# Reading the interface of a minibinder for a CENP-V/GFA domain

The binder covers a surface of strands, flanking loops and a short helix, where hydrophobic side chains and accessible backbone lie among charged residues. This surface belongs to a CENP-V/GFA domain-containing protein from Pseudomonadota.

Target sequence: MSAVEGGCLCGAVRYRVSGTPISSSLCHCRSCRLASGAPVVAWFVVLNEQFALLGGELRAFRSSESVVREFCARCGSQISYQHDDAPDRIELTTVTLDHPEVFPPTREIWFSHKLSWVVPSPTIAHHAGESQET

The 92-residue minibinder meets it mainly through helices 2 and 3 and the loop between them.

Starting sequence: GSLRELSRGFSAAEVRILEILAINQAIMMRVLSRSSEYKGMSPEEIRREARRRAVRSVARIMSPEERKILLRVLKRLGLTEVEDVVDALASQ

All structures and outcomes here are computed predictions, with no binding experiments behind them. Each design is made from, and compared with, the working design, meaning the best so far.

## 1. R34Y

What does R34Y do to the predicted strength of the complex?

Result: It weakens it greatly. Binder Arg34, in helix 2, rests against target Val68 and forms a salt bridge with target Asp84, despite lying near the target's positive Arg62. With tyrosine, the binder has no reliable placement. The lost charge pairing may matter more than any repulsion relieved.

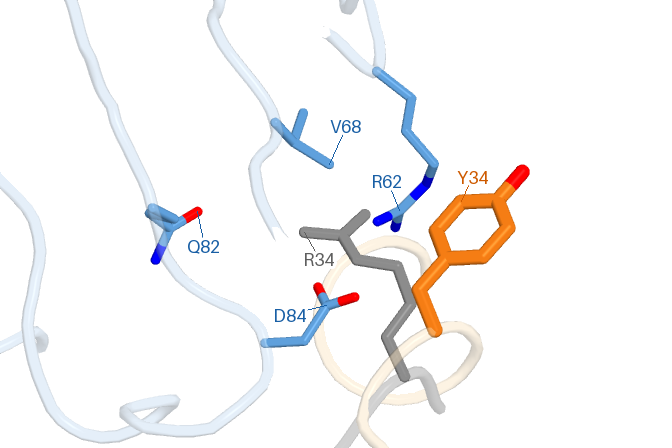
R34Y, with the old side chain gray, the new one orange, and target Arg62, Val68 and Asp84 blue. In every panel, a dashed line is a polar contact in that particular model; some don't hold up in repeat predictions, and the text doesn't count them.

## 2. I61A

Would I61A likely compromise the binder's hold on the target?

Result: Yes, the hold is predicted to loosen. Binder Ile61, in helix 3, lies against target Arg16, Val17, Ser18 and Ala52. Alanine keeps only the packing and backbone hydrogen bond with target Arg16, suggesting that a methyl group underfills this spot.

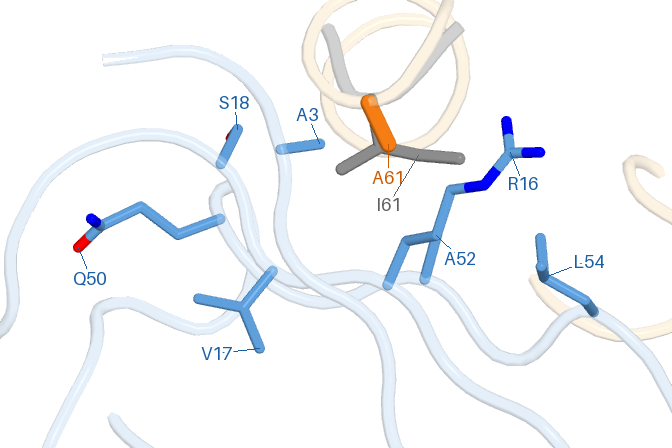
I61A beside target Arg16, Val17, Ser18 and Ala52.

## 3. I61V

Is I61V a gain, a loss or neutral for predicted binding?

Result: A gain, and it is carried forward. Valine gives up target Ser18 but keeps the other contacts, including those with target Val17 and Ala52 that alanine loses. A slightly smaller side chain that is still branched seems to fit better.

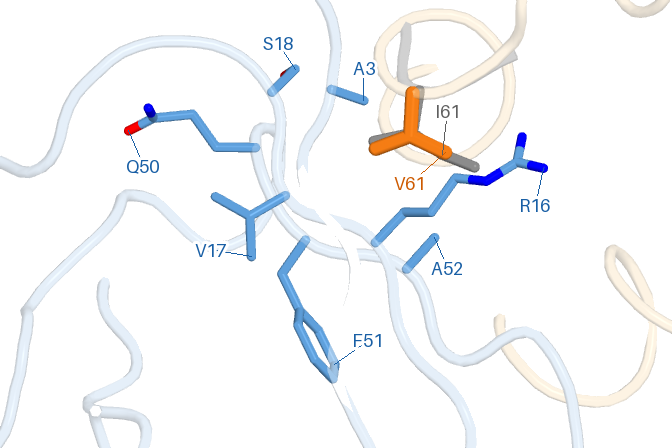
I61V beside target Arg16, Val17 and Ala52.

## 4. S57P

Would you expect S57P to help the binder engage the target?

Result: No, it is expected to hinder engagement severely. Binder Ser57 touches target Glu49 and hydrogen-bonds to the backbone of target Phe51. The variant finds no convincing position, perhaps because proline both removes the hydroxyl and distorts helix 3.

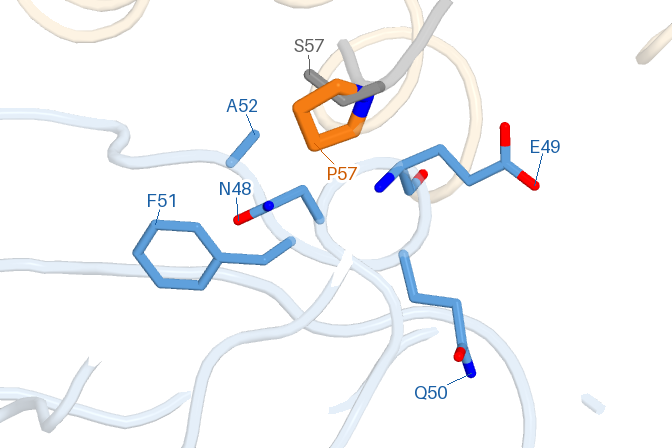
S57P, laid onto the earlier design's pose, near target Glu49 and Phe51.

## 5. N24V+S36V+S57N+V61W

Relative to the working design, would N24V+S36V+S57N+V61W raise or lower predicted binding?

Result: Lower it sharply. Binder Asn24 and Ser57 hydrogen-bond to the target backbone at Leu53 and Phe51, binder Val61 sits against the strands, and Ser36 in the binder's loop has no lasting partner. The variant has no dependable pose. Lost hydrogen bonds or tryptophan's bulk could be responsible, but the effects cannot be separated.

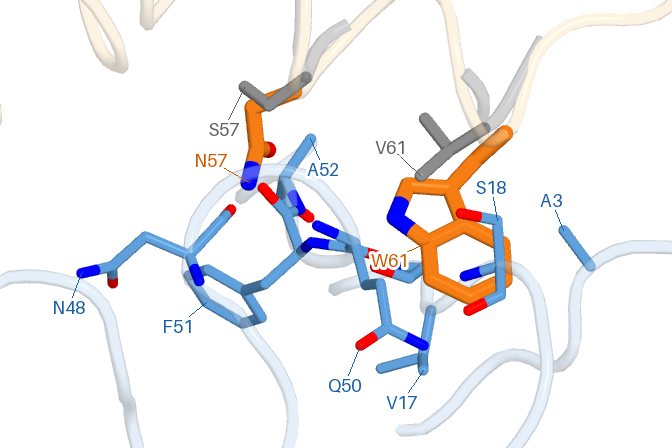
V61W and S57N, laid onto the earlier design's pose, near target Arg16, Phe51 and Ala52.

## 6. I27F+R60Q+V61Y+E66S

What does I27F+R60Q+V61Y+E66S do to the modelled strength of the complex?

Result: It weakens it greatly, leaving the binder's placement uncertain. Binder Arg60 and Glu66 form salt bridges with target Glu49 and Arg16 respectively, which neutral replacements cannot do. Aromatic rings also replace binder Val61 and Ile27, the latter a neighbor of target Leu53. No single mutation can be blamed from this design.

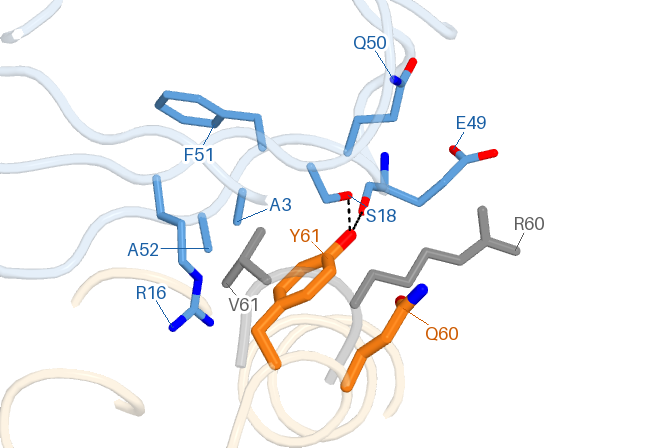
V61Y and R60Q near target Arg16, Glu49 and Ala52.

## 7. V61Y

Would V61Y alone likely compromise the binder's hold?

Result: Yes, the predicted loss is large. Where valine fits against target Arg16, Val17 and Ala52, tyrosine yields no trustworthy pose. The site probably lacks room for a ring, which could be enough to explain design 6 and may bear on the tryptophan in design 5.

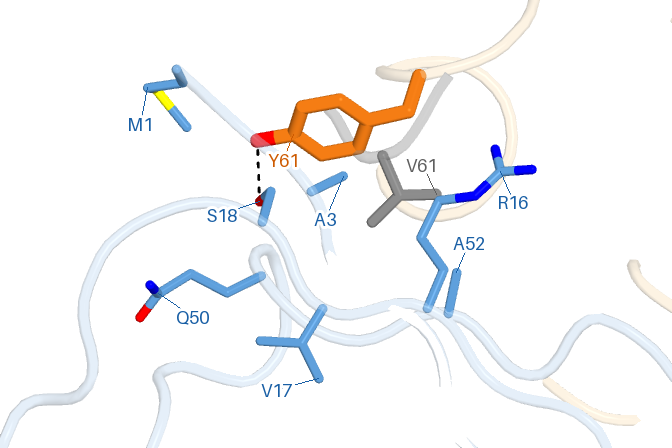
V61Y beside target Arg16, Val17 and Ala52.

## 8. I23R

Does I23R count as a gain, a loss or neutral for computed binding?

Result: A gain, and it joins the working design. Binder Ile23, in helix 2, touches only target Leu53. Arginine keeps that contact, reaches target Gly55 and hydrogen-bonds to the backbone of target Gly56. Its long stem and polar tip seem suited to a strand running into a glycine-containing loop. Binder Arg30 also gains contacts with target Ala60, Arg62 and Glu70.

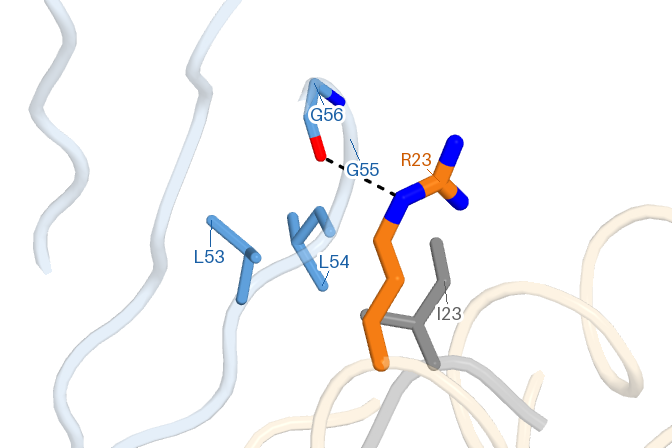
I23R beside target Leu53, Gly55 and Gly56.

## 9. R60N

Would you expect R60N to help the binder engage the target?

Result: No, predicted engagement is about the same, and the mutation is not kept. Binder Arg60, in helix 3, forms a salt bridge with target Glu49 and a hydrogen bond with target Ser18. Asparagine bonds to that glutamate's backbone instead, which may compensate, although binder Arg30 loses its new contacts.

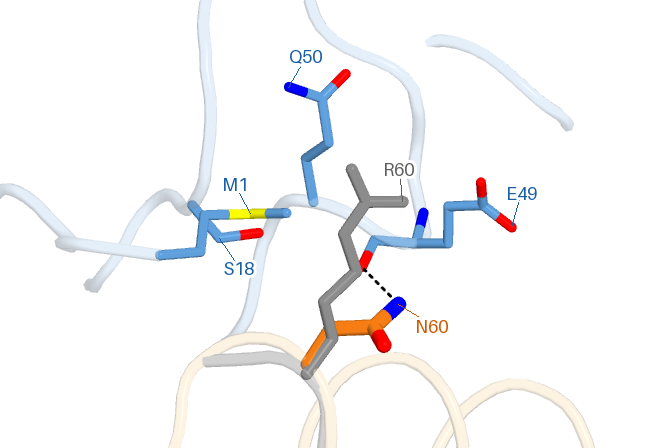
R60N beside target Ser18 and Glu49.

## 10. A12P

Relative to the working design, would A12P be expected to raise or lower binding?

Result: Neither, so binder Ala12 stays. This helix 2 position has no persistent target contact with either side chain, which may explain why it tolerates proline.

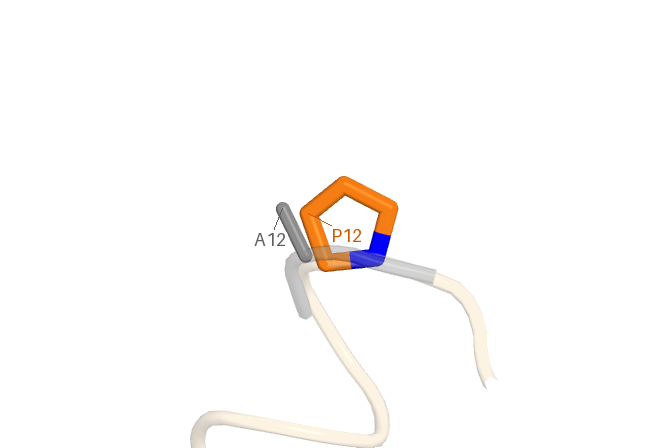
A12P, with no target residue close enough to be drawn.

## 11. R30E

What does R30E do to the predicted strength of the complex?

Result: It weakens it greatly. Binder Arg30, in helix 2, forms a salt bridge with target Glu70 and also contacts target Ala60, Arg62 and Val68. Glutamate holds none of these, and binder Val31 and Arg34 lose contacts too. Repulsion from target Glu70 is a likely cause.

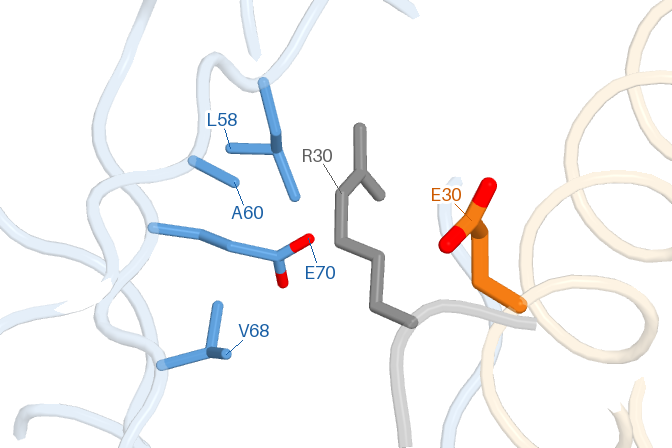
R30E near target Ala60, Val68 and Glu70.

## 12. I27W+S36P+E37K+R60N

Would I27W+S36P+E37K+R60N likely compromise the binder's hold?

Result: Unlikely; the hold is predicted to tighten, and all four mutations are carried forward. Binder Ile27 touches only target Leu53, whereas tryptophan also spreads over target Asn48, Phe51 and Ile90 and hydrogen-bonds to target Glu70.

In the binder's loop, Ser36 merely grazes target Asp85, while Pro36 rests on target Asp84. E37K turns a like-charge encounter with target Asp88 into a salt bridge and adds packing against target Pro87. The changes at binder positions 60 and 30 repeat those of design 9, and binder Arg34 and Tyr38 gain hydrogen bonds to target Gln82 and Asp88 respectively. Broader packing and better charge matching plausibly help, but neither is isolated.

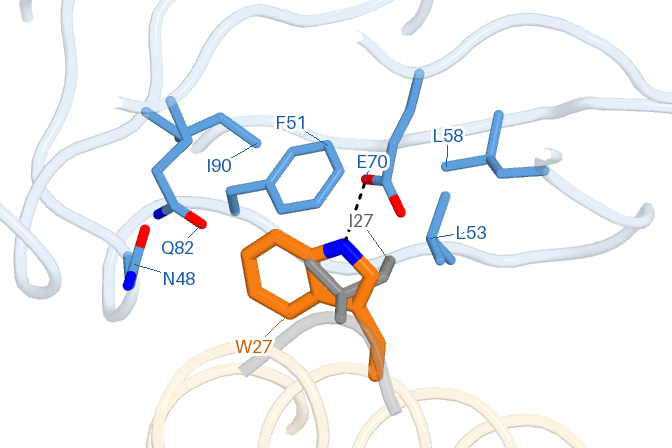
I27W among target Asn48, Phe51, Leu53, Glu70 and Ile90.

## 13. N24Y

Is N24Y a gain, a loss or neutral for predicted binding?

Result: A loss. Binder Asn24, in helix 2, lies against target Ala52 and Leu53 and hydrogen-bonds to the latter's backbone. Tyrosine keeps the alanine contact but bonds to the backbone of target Asn48 instead. Its bulk may displace its neighbors: binder Arg23 loses its bond to target Gly56, and binder Trp27 loses target Leu53 and Glu70.

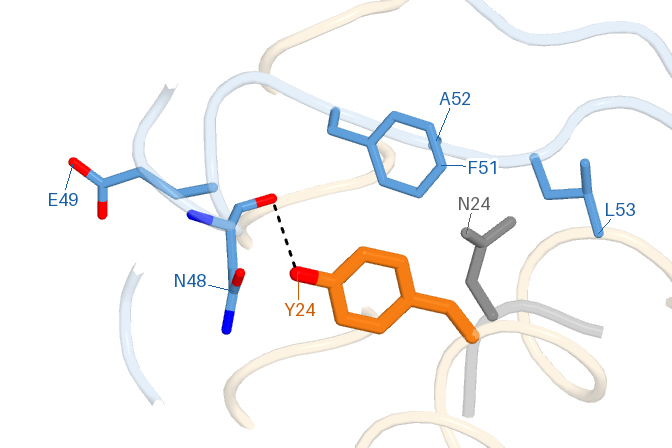
N24Y beside target Asn48, Ala52 and Leu53.

## 14. E49V

Would you expect E49V to help the binder engage the target?

Result: No, modelled engagement seems unaffected, and the working design stands. The binder's own Glu49, in helix 3, has no regular target partner, and neither does valine. Binder Tyr38 loses its hydrogen bond to target Asp88 at no evident cost.

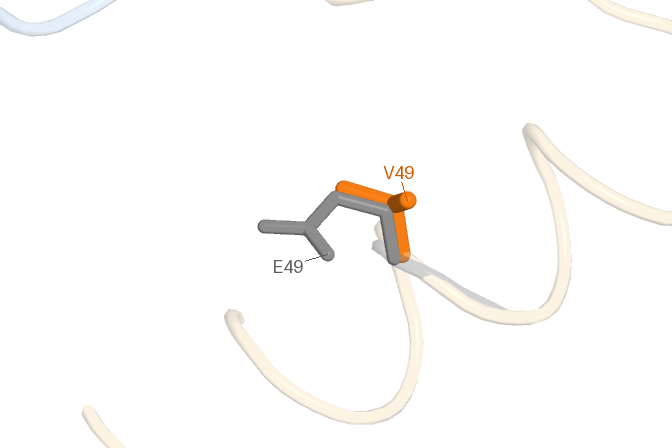
E49V, with no target residue near enough to be shown.

## 15. P36G

Relative to the working design, would P36G raise or lower predicted binding?

Result: Neither, so binder Pro36 stays. Glycine gives up the loop's contact with target Asp84 at this position, suggesting that proline is not essential to the gain in design 12.

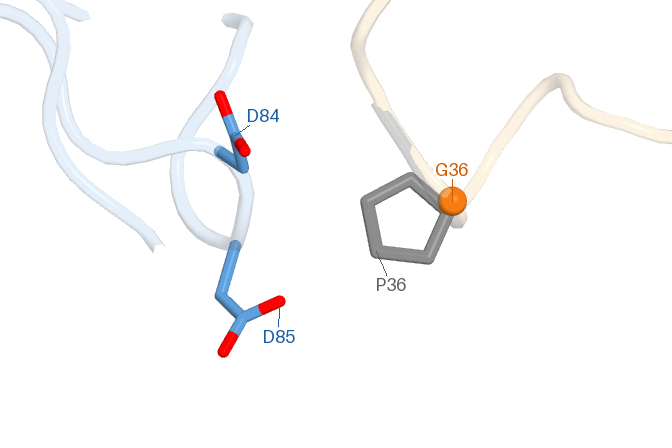
P36G near target Asp84 and Asp85.

## 16. M28Q

What does M28Q do to the computed strength of the complex?

Result: Nothing notable, and it is not kept. Binder Met28, in helix 2, leans on target Asn48, while glutamine hydrogen-bonds to it. Binder Arg53 gains a bond to the backbone of target Pro87 as binder Tyr38 loses its bond to target Asp88. These exchanges appear to balance.

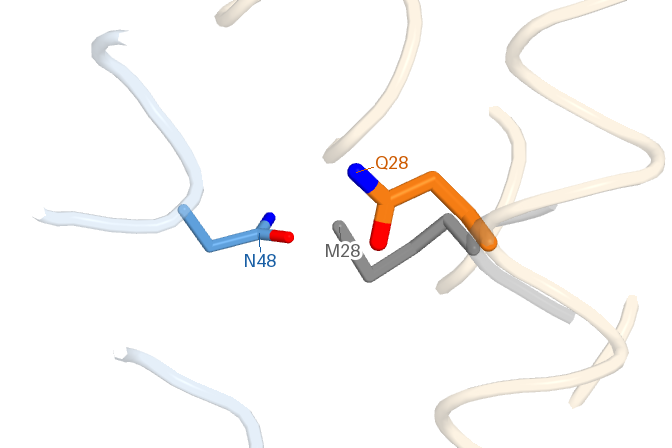
M28Q beside target Asn48.

## 17. V31I

Would V31I likely compromise the binder's hold?

Result: Unlikely; the predicted hold is about the same, and binder Val31 stays. Either side chain reaches from helix 2 to target Gln82 and Pro87, so the extra carbon seems to fit without finding a new partner.

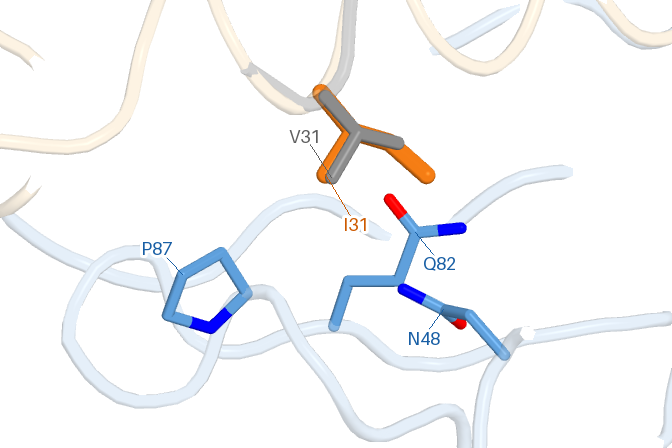
V31I beside target Gln82 and Pro87.

## What does this target want from a binder?

Design 12 is the best overall. It carries I23R+I27W+S36P+E37K+R60N+I61V, has a confidently modelled interface, and is predicted to bind far better than the start.

Final sequence: GSLRELSRGFSAAEVRILEILARNQAWMMRVLSRSPKYKGMSPEEIRREARRRAVRSVANVMSPEERKILLRVLKRLGLTEVEDVVDALASQ

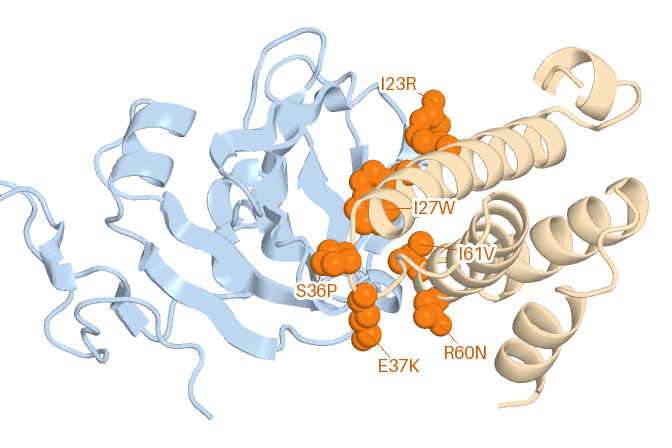
The whole final complex, with the target pale blue, the binder pale orange, and side chains that differ from the start as orange spheres.

Along the target's strands, the predictions favor closely fitted side chains and hydrogen bonds to backbone. Binder position 61 does best with valine, ahead of isoleucine, with alanine apparently too small and tyrosine too large. Binder Arg23, Asn24 and Ser57 bond to the target backbone at Gly56, Leu53 and Phe51.

The predictions also favor positive side chains facing the target's acidic Glu70, Asp84 and Asp88: arginine at binder positions 30 and 34, and lysine at 37. That lysine and the broadly packed binder Trp27 are supported only as part of a group. Binder positions 12, 28, 31, 36, 49 and 60 tolerate the single mutations tried.

The changes to avoid, by these predictions, are tyrosine at binder positions 24, 34 or 61, proline at 57, and a negative charge at 30.